# Side-chain replacements in an antibody against a DUF1902 protein

The target is a bacterial DUF1902 domain-containing protein, and the binder is an antibody Fv.

Target sequence: MNKTKCDVSAFWDESAQVWTAESETVPGLATEAETLEGLTQKLRTLVPELLQLNRMIEDVSVNEIEIQITSHRQETIQIAR

Starting design: VH: EVQLVQSGAEVKKPGASVKVSCKASGYTFTNYVMHWVRQAPGQGLEWIGGIITAFGNTVYRRKFQGRVTMTADTSTSTVYMELSSLRSEDTAVYYCARLVSDSSRTVWGQGTLVTVSS VL: DVQVTQSPSSLSASVGDRVTITCRSSQSLNPLDSINPLSWYLHKPGKAPQLLIYEASRRASGVPDRFSGSGSGTDFTLTISSLQPEDFATYYCMQESISNSTFGQGTKVEIK

Here is the predicted structure of the unmutated complex.
């Protein structure tokens, strides 16, 4: 196995106007960004750093990290009648 | 409102230990890393280390390795920093801060003065 | 082991002056074409540090427009376009990292 797979959930915080990130597969991941692209840019450095600190990618045969980002946002749309 | 409230000033003798607390409120405590920073009189800001509050994993600047211990109590949303084998050079104001990954929402504690004197 | 070095260590200026402070890192801060994790802080004695700029160029909430940040990779700049009386303070750049956050040495901005 030469890649590590990570699942990241992004939630829209309406009051703060940011996407928040969390993950059960990346212990300690917590970050925010105004856009999903900005969030992805932060994850490029945060995820490898957290995996190293948690000793999850010490094997030299691991040379790729795969991140799956799933976004969650609810909106209520009023119907004009 | 997000707040970090630290424990009060301490006066210690060389060789003693000090434990500073930082109580967080107004956000999900376990979602963030908590950092500690100090400033000695006439000196710049110095990063000490951080704790991943969800799991208690810590990272310390090499200079402090072996003398510093950071812990988190998720039931009280409180982080502790303990510094042992105190020297006069450890006299400083110590800050807890939520820094990484959310610079737009950076929060600092009010600071805790630790004085190490004979 | 990223190091950041500020320049200058101090400067004297008058109200209304343009002030430029530089910060250089020993390694690129965005090697994966990620965000530059470089922040600028204002610090006055007796107060907690105040965030001015994060991600190299983004102004923190409530920070006046006269503060701007620029740069990427290894070279970063804080500019104060028109210095005000409340801007006399010590400024720090900070490389943000979970594993090794690092402050620059600081730049003291003094009234001329």
């Amino acid at each position: 196995m030469n890649k590590t797979k990570c699942d990241v959930s992004a939630f829209w915080d309406e009051s703060a106007q940011v996407w928040t990130a969390e993950s059960e597969t990346v212990p300690g991941l917590a970050t925010e960004a105004e856009t999903l692209e900005g969030l992805t840019q932060k994850l490029r450095t945060l995820v490898p750093e957290l995996l190293q600190l948690n000793r999850m990618i010490e094997d030299v045969s691991v040379n790729e990290i795969e991140i799956q980002i799933t976004s969650h946002r609810q909106e209520t749309i009023q119907i004009a009648r | 409102e997000v707040q970090l409230v630290q424990s009060g000033a301490e006066v210690k003798k060389p060789g003693a230990s000090v434990k500073v607390s930082c109580k967080a409120s107004g956000y999900t405590f376990t979602n963030y890393v908590m950092h500690w920073v100090r400033q000695a009189p006439g000196q710049g800001l110095e990063w000490i280390g951080g704790i991943i509050t969800a799991f208690g994993n810590t990272v310390y600047r090499r200079k402090f390795q072996g003398r510093v211990t950071m812990t988190a109590d998720t039931s009280t949303s409180t982080v502790y920093m303990e510094l042992s084998s105190l020297r006069s050079e450890d006299t400083a104001v110590y800050y807890c801060a939520r820094l990484v990954s959310d610079s737009s929402r950076t929060v600092w504690g009010q600071g805790t003065l630790v004085t190490v004197s004979s | 082991d990223v190091q950041v070095t500020q320049s200058p260590s101090s400067l004297s200026a008058s109200v209304g002056d343009r002030v430029t402070i530089t910060c250089r890192s020993s390694q690129s801060l965005n090697p994966l074409d990620s965000i530059n994790p470089l922040s600028w802080y204002l610090h006055k004695p007796g107060k907690a540090p105040q965030l001015l700029i994060y991600e190299a160029s983004r102004r923190a909430s409530g920070v006046p427009d006269r503060f701007s940040g620029s740069g990427s990779g290894t070279d970063f700049t804080l500019t104060i376009s028109s210095l005000q009386p409340e801007d006399f303070a010590t400024y720090y750049c900070m490389q943000e990292s979970i594993s090794n956050s690092t402050f620059g040495q600081g730049t003291k901005v003094e009234i001329k």

Residues are numbered sequentially along each chain. All structures and binding outcomes here come from computation rather than measurement.

The starting light chain lies along a helical stretch of the target. Light-chain Ile35 rests on target Gln41 and Lys42, while CDR-L3 hydrogen-bonds to target Glu49 and covers nearby leucines. Light-chain Glu55 and Arg58 form salt bridges with target Lys42 and Glu34, respectively. The heavy chain reaches target Pro27 and Ala30 in a loop, Glu32 in a strand, and the helical Leu53 and Asn54.

Each design is built from and compared with the best so far, called the reference.

## Light-chain Arg58 to Tyr and Ile98 to His

Arg58 in CDR-L2 pairs with target Glu34. Ile98 in CDR-L3 lies against target Leu46, Glu49, Leu50 and Leu53. All told, this variant is predicted to bind more weakly, and it is set aside. Its pose is too uncertain to assign contacts. Losing a salt bridge or putting a polar ring among leucines could each be responsible.

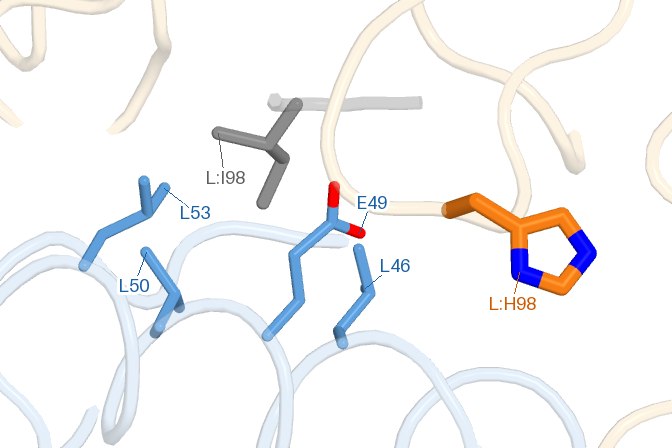
Light-chain Ile98 to His, overlaid on the earlier pose, with the old side chain gray, the new one orange, and target Leu46, Glu49, Leu50 and Leu53 blue. Here and below, any dashes link polar atoms that lie close in one sampled model; the description keeps to bonds found in a majority of the models.

## Light-chain Ile98 to Leu

This time Ile98 alone changes, over the same target leucines. Given this replacement, the model would expect diminished binding, so Ile98 stays. Again no reliable pose emerges. Since leucine is similarly hydrophobic, isoleucine's branched shape probably matters here.

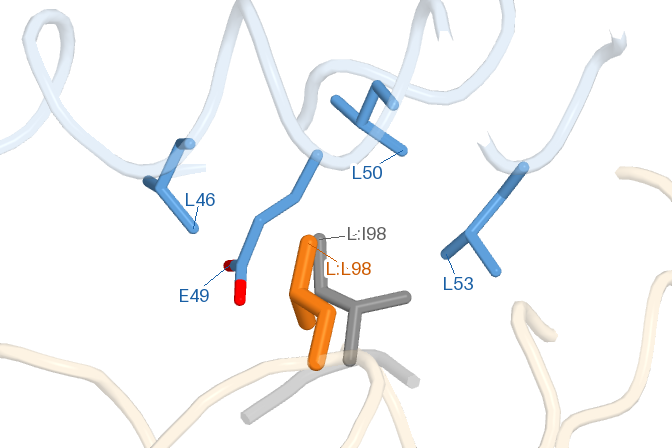
Light-chain Ile98 to Leu beside target Leu46, Glu49, Leu50 and Leu53.

## Heavy-chain Phe55 to Tyr

Phe55 in CDR-H2 rests on target Pro27. The complex bearing Tyr55 is likely about as tight as the reference, which stands. Tyrosine also reaches target Asn54 and Met56, and CDR-H3 gains contacts, but a broader footprint need not mean a more stable complex.

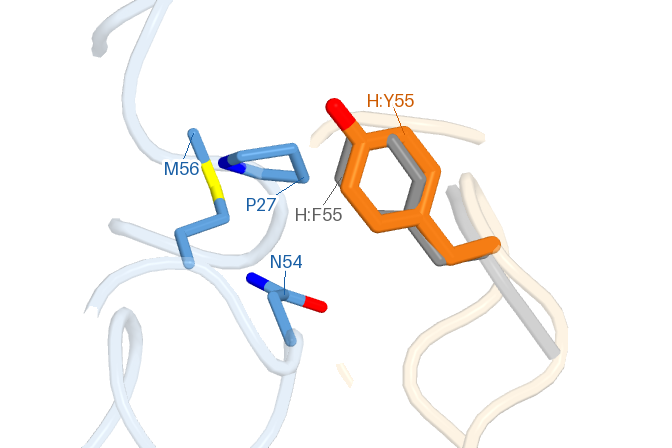
Heavy-chain Phe55 to Tyr near target Pro27, Asn54 and Met56, with the old binder overlaid on the new pose.

## Heavy-chain Ser101 to Ile and light-chain Ile35 to Val

Ser101 in CDR-H3 only grazes target Thr31, Lys42 and Leu46, while Ile35 in CDR-L1 meets target Gln41 and Lys42. Relative to the reference, predicted binding improves greatly, and both replacements are carried forward.

Ile101 sits against target Leu46 and makes a backbone hydrogen bond to Thr31. Its neighbour, heavy-chain Asp102, gains a backbone hydrogen bond to target Lys42, and Val35 keeps only the Lys42 contact. Hydrophobic anchoring of CDR-H3 is a plausible cause, although neither replacement is tested alone.

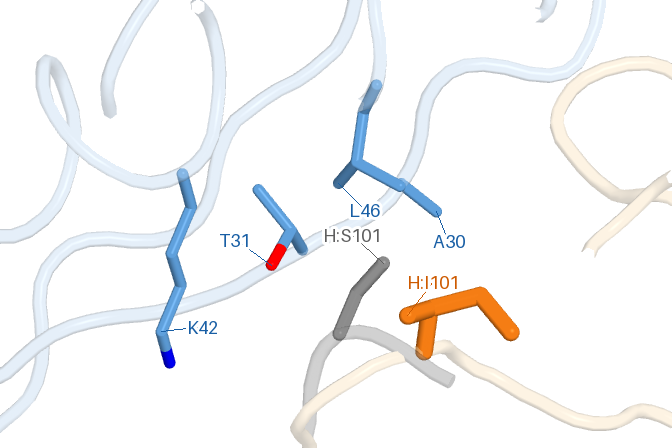
Heavy-chain Ser101 to Ile among target Ala30, Thr31, Lys42 and Leu46.

## Light-chain Asp33 to Glu

Asp33 in CDR-L1 has no lasting contact with the target. All told, the Glu33 variant is predicted to bind much the same, and it is not kept. The longer acid also finds no steady partner, which probably explains the indifference.

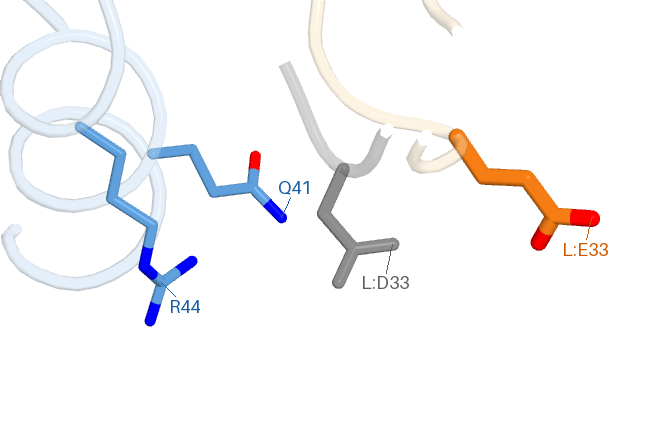
Light-chain Asp33 to Glu near target Gln41 and Arg44.

## Light-chain Asp33 to Ser

The same unengaged aspartate now gives way to a small, neutral residue. Given Ser33, the model would expect essentially unaltered binding, and the reference remains. Serine brushes target Gln41 and Thr45, while light-chain Ile98 loses its backbone hydrogen bond to target Glu49. Charge at position 33 seems to matter little.

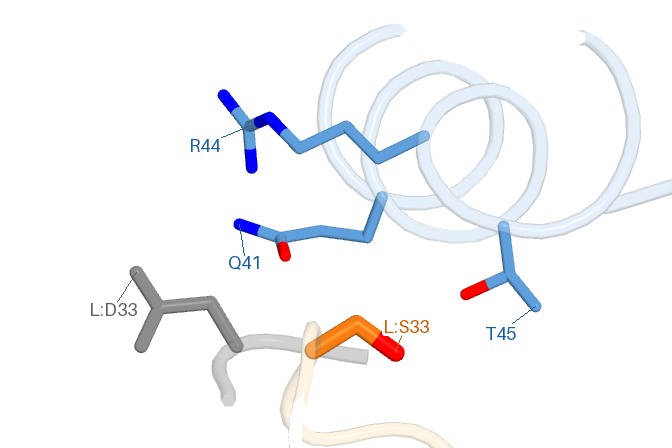
Light-chain Asp33 to Ser near target Gln41, Arg44 and Thr45.

## Heavy-chain Ser103 to Met

Ser103 in CDR-H3 touches and hydrogen-bonds to target Glu32. The complex bearing Met103 is likely far looser than the reference, so serine stays. Methionine lies against target Thr31 and Glu32 without that bond. A small hydroxyl-bearing residue probably fits beside this acid better than a long side chain does.

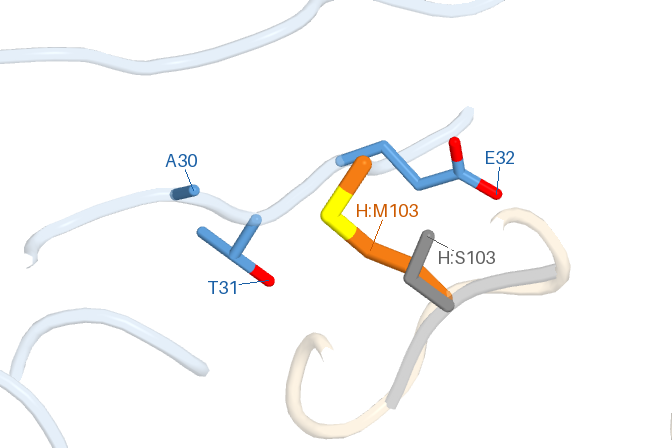
Heavy-chain Ser103 to Met beside target Ala30, Thr31 and Glu32.

## Heavy-chain Asp102 to Tyr

Asp102 in CDR-H3 meets target Lys42 through packing and a backbone hydrogen bond. Relative to the reference, predicted binding improves, and Tyr102 is carried forward.

Tyrosine preserves both interactions, adds packing against target Leu46 and hydrogen-bonds to Thr45. This single replacement accounts for the gain, probably because the ring covers a nonpolar part of the helix while the hydroxyl can reach a polar partner.

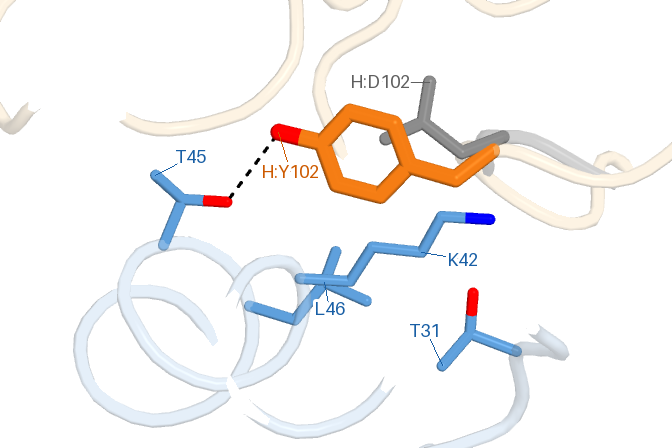
Heavy-chain Asp102 to Tyr among target Thr31, Lys42, Thr45 and Leu46.

## Heavy-chain Phe55 to Trp and Ser103 to Arg

Phe55 contacts target Pro27, and Ser103 hydrogen-bonds to target Glu32. All told, this variant is predicted to bind far more weakly, and it is dropped.

Trp55 still meets Pro27, and Arg103 forms a salt bridge with Glu32. However, heavy-chain Val33, Ile101 and Arg105 lose their links to target Gly28, Thr31 and Asp13, respectively. As with methionine, bulk at position 103 may be the trouble, despite the complementary charge, though Trp55 could contribute.

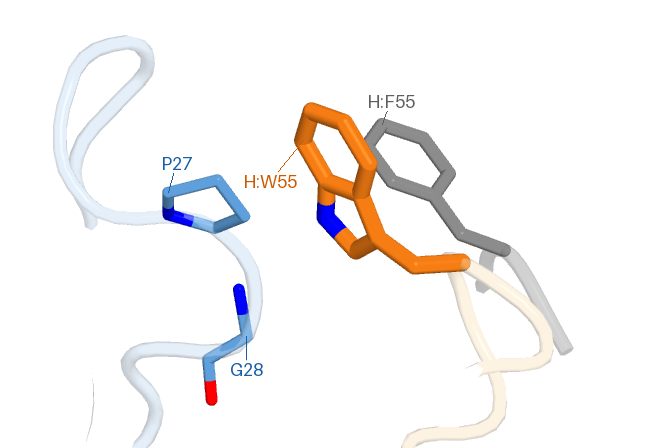
Heavy-chain Phe55 to Trp near target Pro27 and Gly28, with the old binder overlaid on the new pose.

## Light-chain Tyr54 to Arg

Tyr54, a framework residue, just reaches target Glu32. Given Arg54, the model would expect little change in binding, so the reference holds. Arginine ends up near the similarly charged target Lys42, and light-chain Asp33 loses a backbone hydrogen bond it has by now formed with target Gln41. The contacts do not explain why this costs so little.

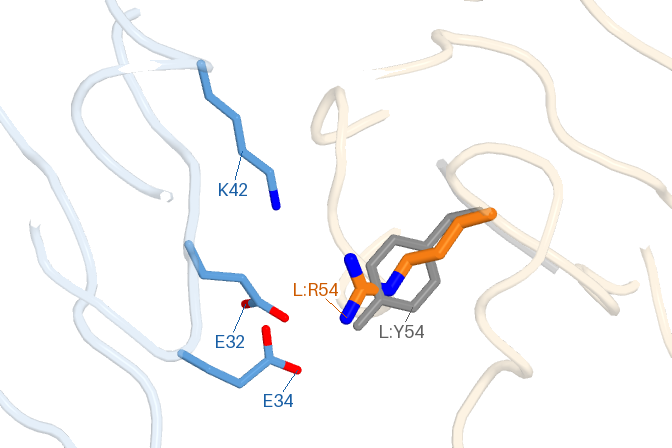
Light-chain Tyr54 to Arg near target Glu32, Glu34 and Lys42.

## Heavy-chain Phe55 to Asn and light-chain Val35 to Ile

Phe55 lies on target Pro27, and Val35 on target Lys42. The complex bearing both replacements is likely tighter, and this design becomes the reference.

Asn55 trades the proline contact for a hydrogen bond to target Asn54, which heavy-chain Asn57 now bonds to as well. Ile35, the starting residue, recovers its contact with target Gln41. Amides can both donate and accept hydrogen bonds, so the asparagines may suit one another, but the fuller light-chain packing could also be responsible.

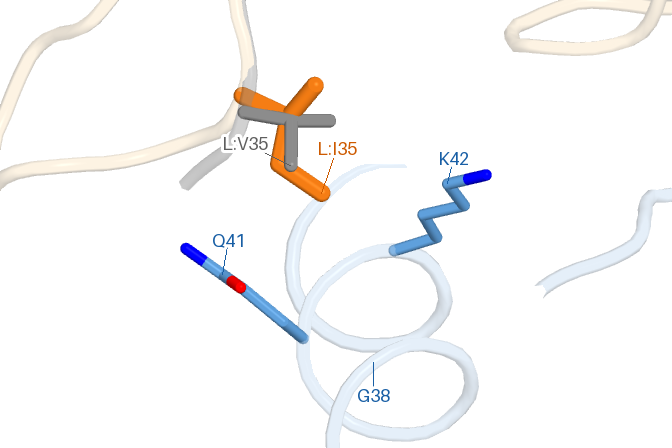
Light-chain Val35 to Ile beside target Gly38, Gln41 and Lys42.

## Heavy-chain Val33 to Ser

Val33 in CDR-H1 rests against target Gly28. Relative to the reference, predicted binding is about unchanged, and valine is retained. Serine only skims the glycine, suggesting that this small contact contributes little.

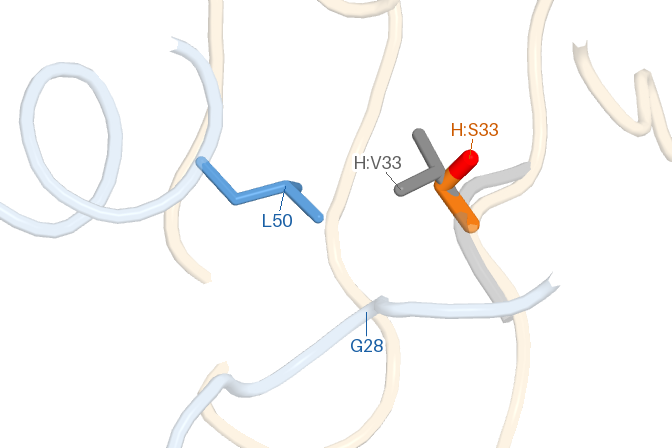
Heavy-chain Val33 to Ser near target Gly28 and Leu50.

## Heavy-chain Ile52 to Tyr and Asn55 to Thr

In CDR-H2, Ile52 touches target Pro27 and Leu53, and Asn55 hydrogen-bonds to target Asn54. All told, this variant is predicted to bind much more weakly, and neither replacement is kept.

Tyr52 retains its packing and adds a hydrogen bond to the backbone of target Gly28, but Thr55 scarcely reaches Asn54. Light-chain Asp33 and Ser99 also lose backbone hydrogen bonds to the target. The larger ring may shift the antibody, or the missing amide may be costly.

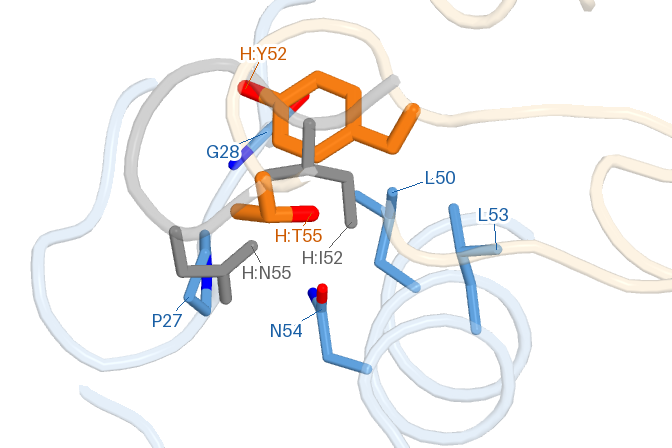
Heavy-chain Ile52 to Tyr and Asn55 to Thr among target Pro27, Gly28, Leu50, Leu53 and Asn54.

## Heavy-chain Asn31 to Thr and light-chain Ile35 to Leu

Asn31 in CDR-H1 lightly touches target Glu22 and the loop from Gly28 to Ala30. Ile35 sits on target Gln41 and Lys42. Given both replacements, the model would expect similar binding, and the reference is unchanged. Each new residue reproduces the old contacts, so both positions appear to tolerate similar chemistry.

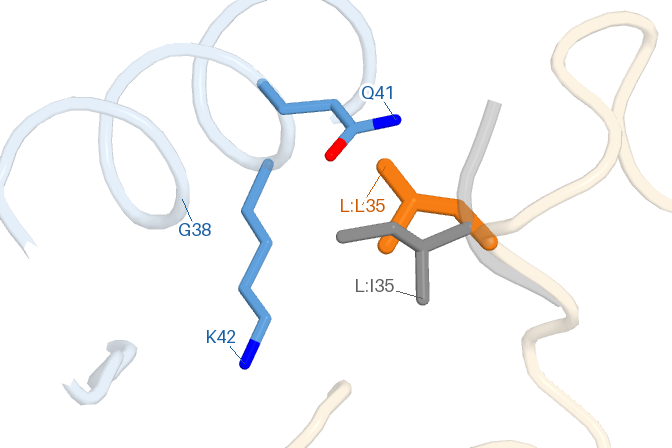
Light-chain Ile35 to Leu beside target Gly38, Gln41 and Lys42.

## Heavy-chain Val100 to Leu and Tyr102 to Trp

In CDR-H3, Val100 meets target Ala30, while Tyr102 covers target Lys42 and Leu46 and hydrogen-bonds to Thr45. The complex bearing this pair is likely looser than the reference, which stays. Leu100 hardly contacts Ala30, and Trp102 lies against Thr45 without bonding to it. Either loss could outweigh the added hydrophobic surface.

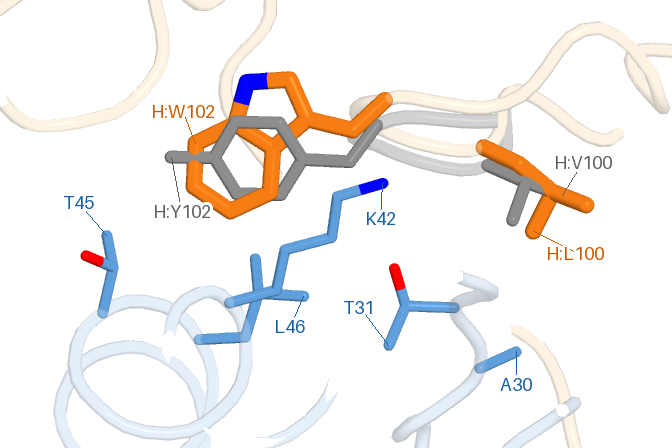
Heavy-chain Val100 to Leu and Tyr102 to Trp among target Ala30, Thr31, Lys42, Thr45 and Leu46.

## Heavy-chain Asn31 to Asp and Ile101 to Leu

Asn31 grazes target Glu22 and the Gly28 loop, and Ile101 engages target Thr31 and Leu46. Relative to the reference, predicted binding deteriorates, and the pair is set aside.

Leu101 keeps both contacts, but heavy-chain Val100 and Ser103 lose packing, and Tyr102 loses its hydrogen bond to target Thr45. Asp31 no longer reaches Glu22. Altered branching may unsettle CDR-H3, although repulsion between the two acids is also possible.

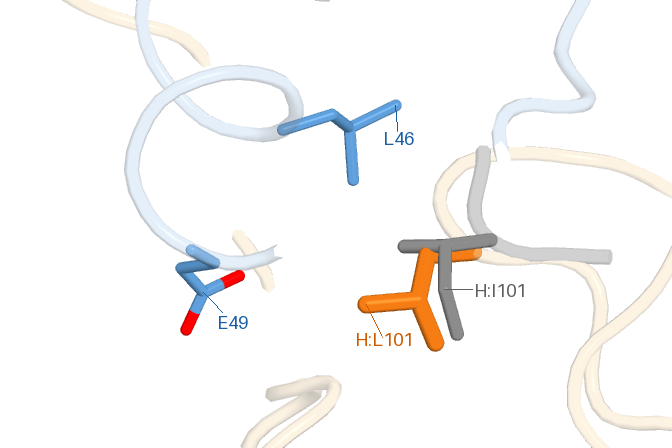
Heavy-chain Ile101 to Leu near target Leu46 and Glu49.

## The final design

The best design carries heavy-chain Phe55 to Asn, Ser101 to Ile and Asp102 to Tyr, with light-chain position 35 back at isoleucine. It is predicted to bind far more strongly than the start, and its interface is modelled with confidence.

Final sequence: VH: EVQLVQSGAEVKKPGASVKVSCKASGYTFTNYVMHWVRQAPGQGLEWIGGIITANGNTVYRRKFQGRVTMTADTSTSTVYMELSSLRSEDTAVYYCARLVIYSSRTVWGQGTLVTVSS VL: DVQVTQSPSSLSASVGDRVTITCRSSQSLNPLDSINPLSWYLHKPGKAPQLLIYEASRRASGVPDRFSGSGSGTDFTLTISSLQPEDFATYYCMQESISNSTFGQGTKVEIK

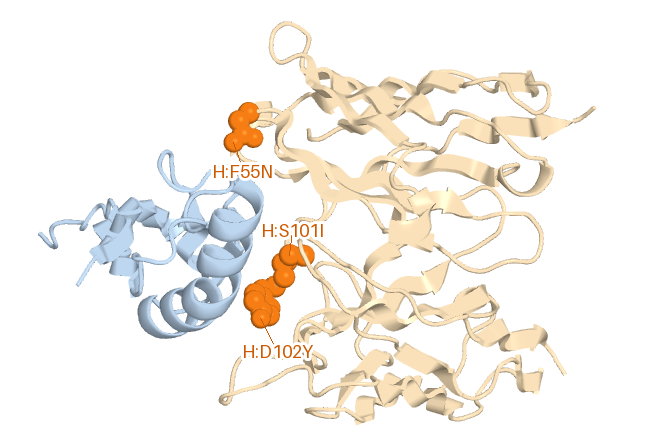
The final complex, with the target pale blue, the binder pale orange and the side chains that differ from the start as orange spheres.

## What this target wants from a binder

The predictions favor a CDR-H3 that spans the target's strand and helix. Heavy-chain Ile101 supplies a branched hydrophobic group at target Leu46, Tyr102 an aromatic side chain that hydrogen-bonds to target Thr45, and Ser103 a small donor for target Glu32. Single replacements support the last two most directly.

On the light chain, they favor Ile98 by the target's leucines, flanked by serines that bond to target Glu49, and an aliphatic residue at position 35. Heavy-chain Ile52 against target Pro27 and Leu53, and Asn55 facing target Asn54, also appear preferred, on evidence from paired replacements.

The predictions argue against long side chains at heavy-chain 103 and even a leucine at light-chain 98. Less certainly, they disfavor extra bulk at heavy-chain 52, 100 and 102, and leucine at 101. Where the fit is close, they tend to reward keeping shape and hydrogen bonds over adding size.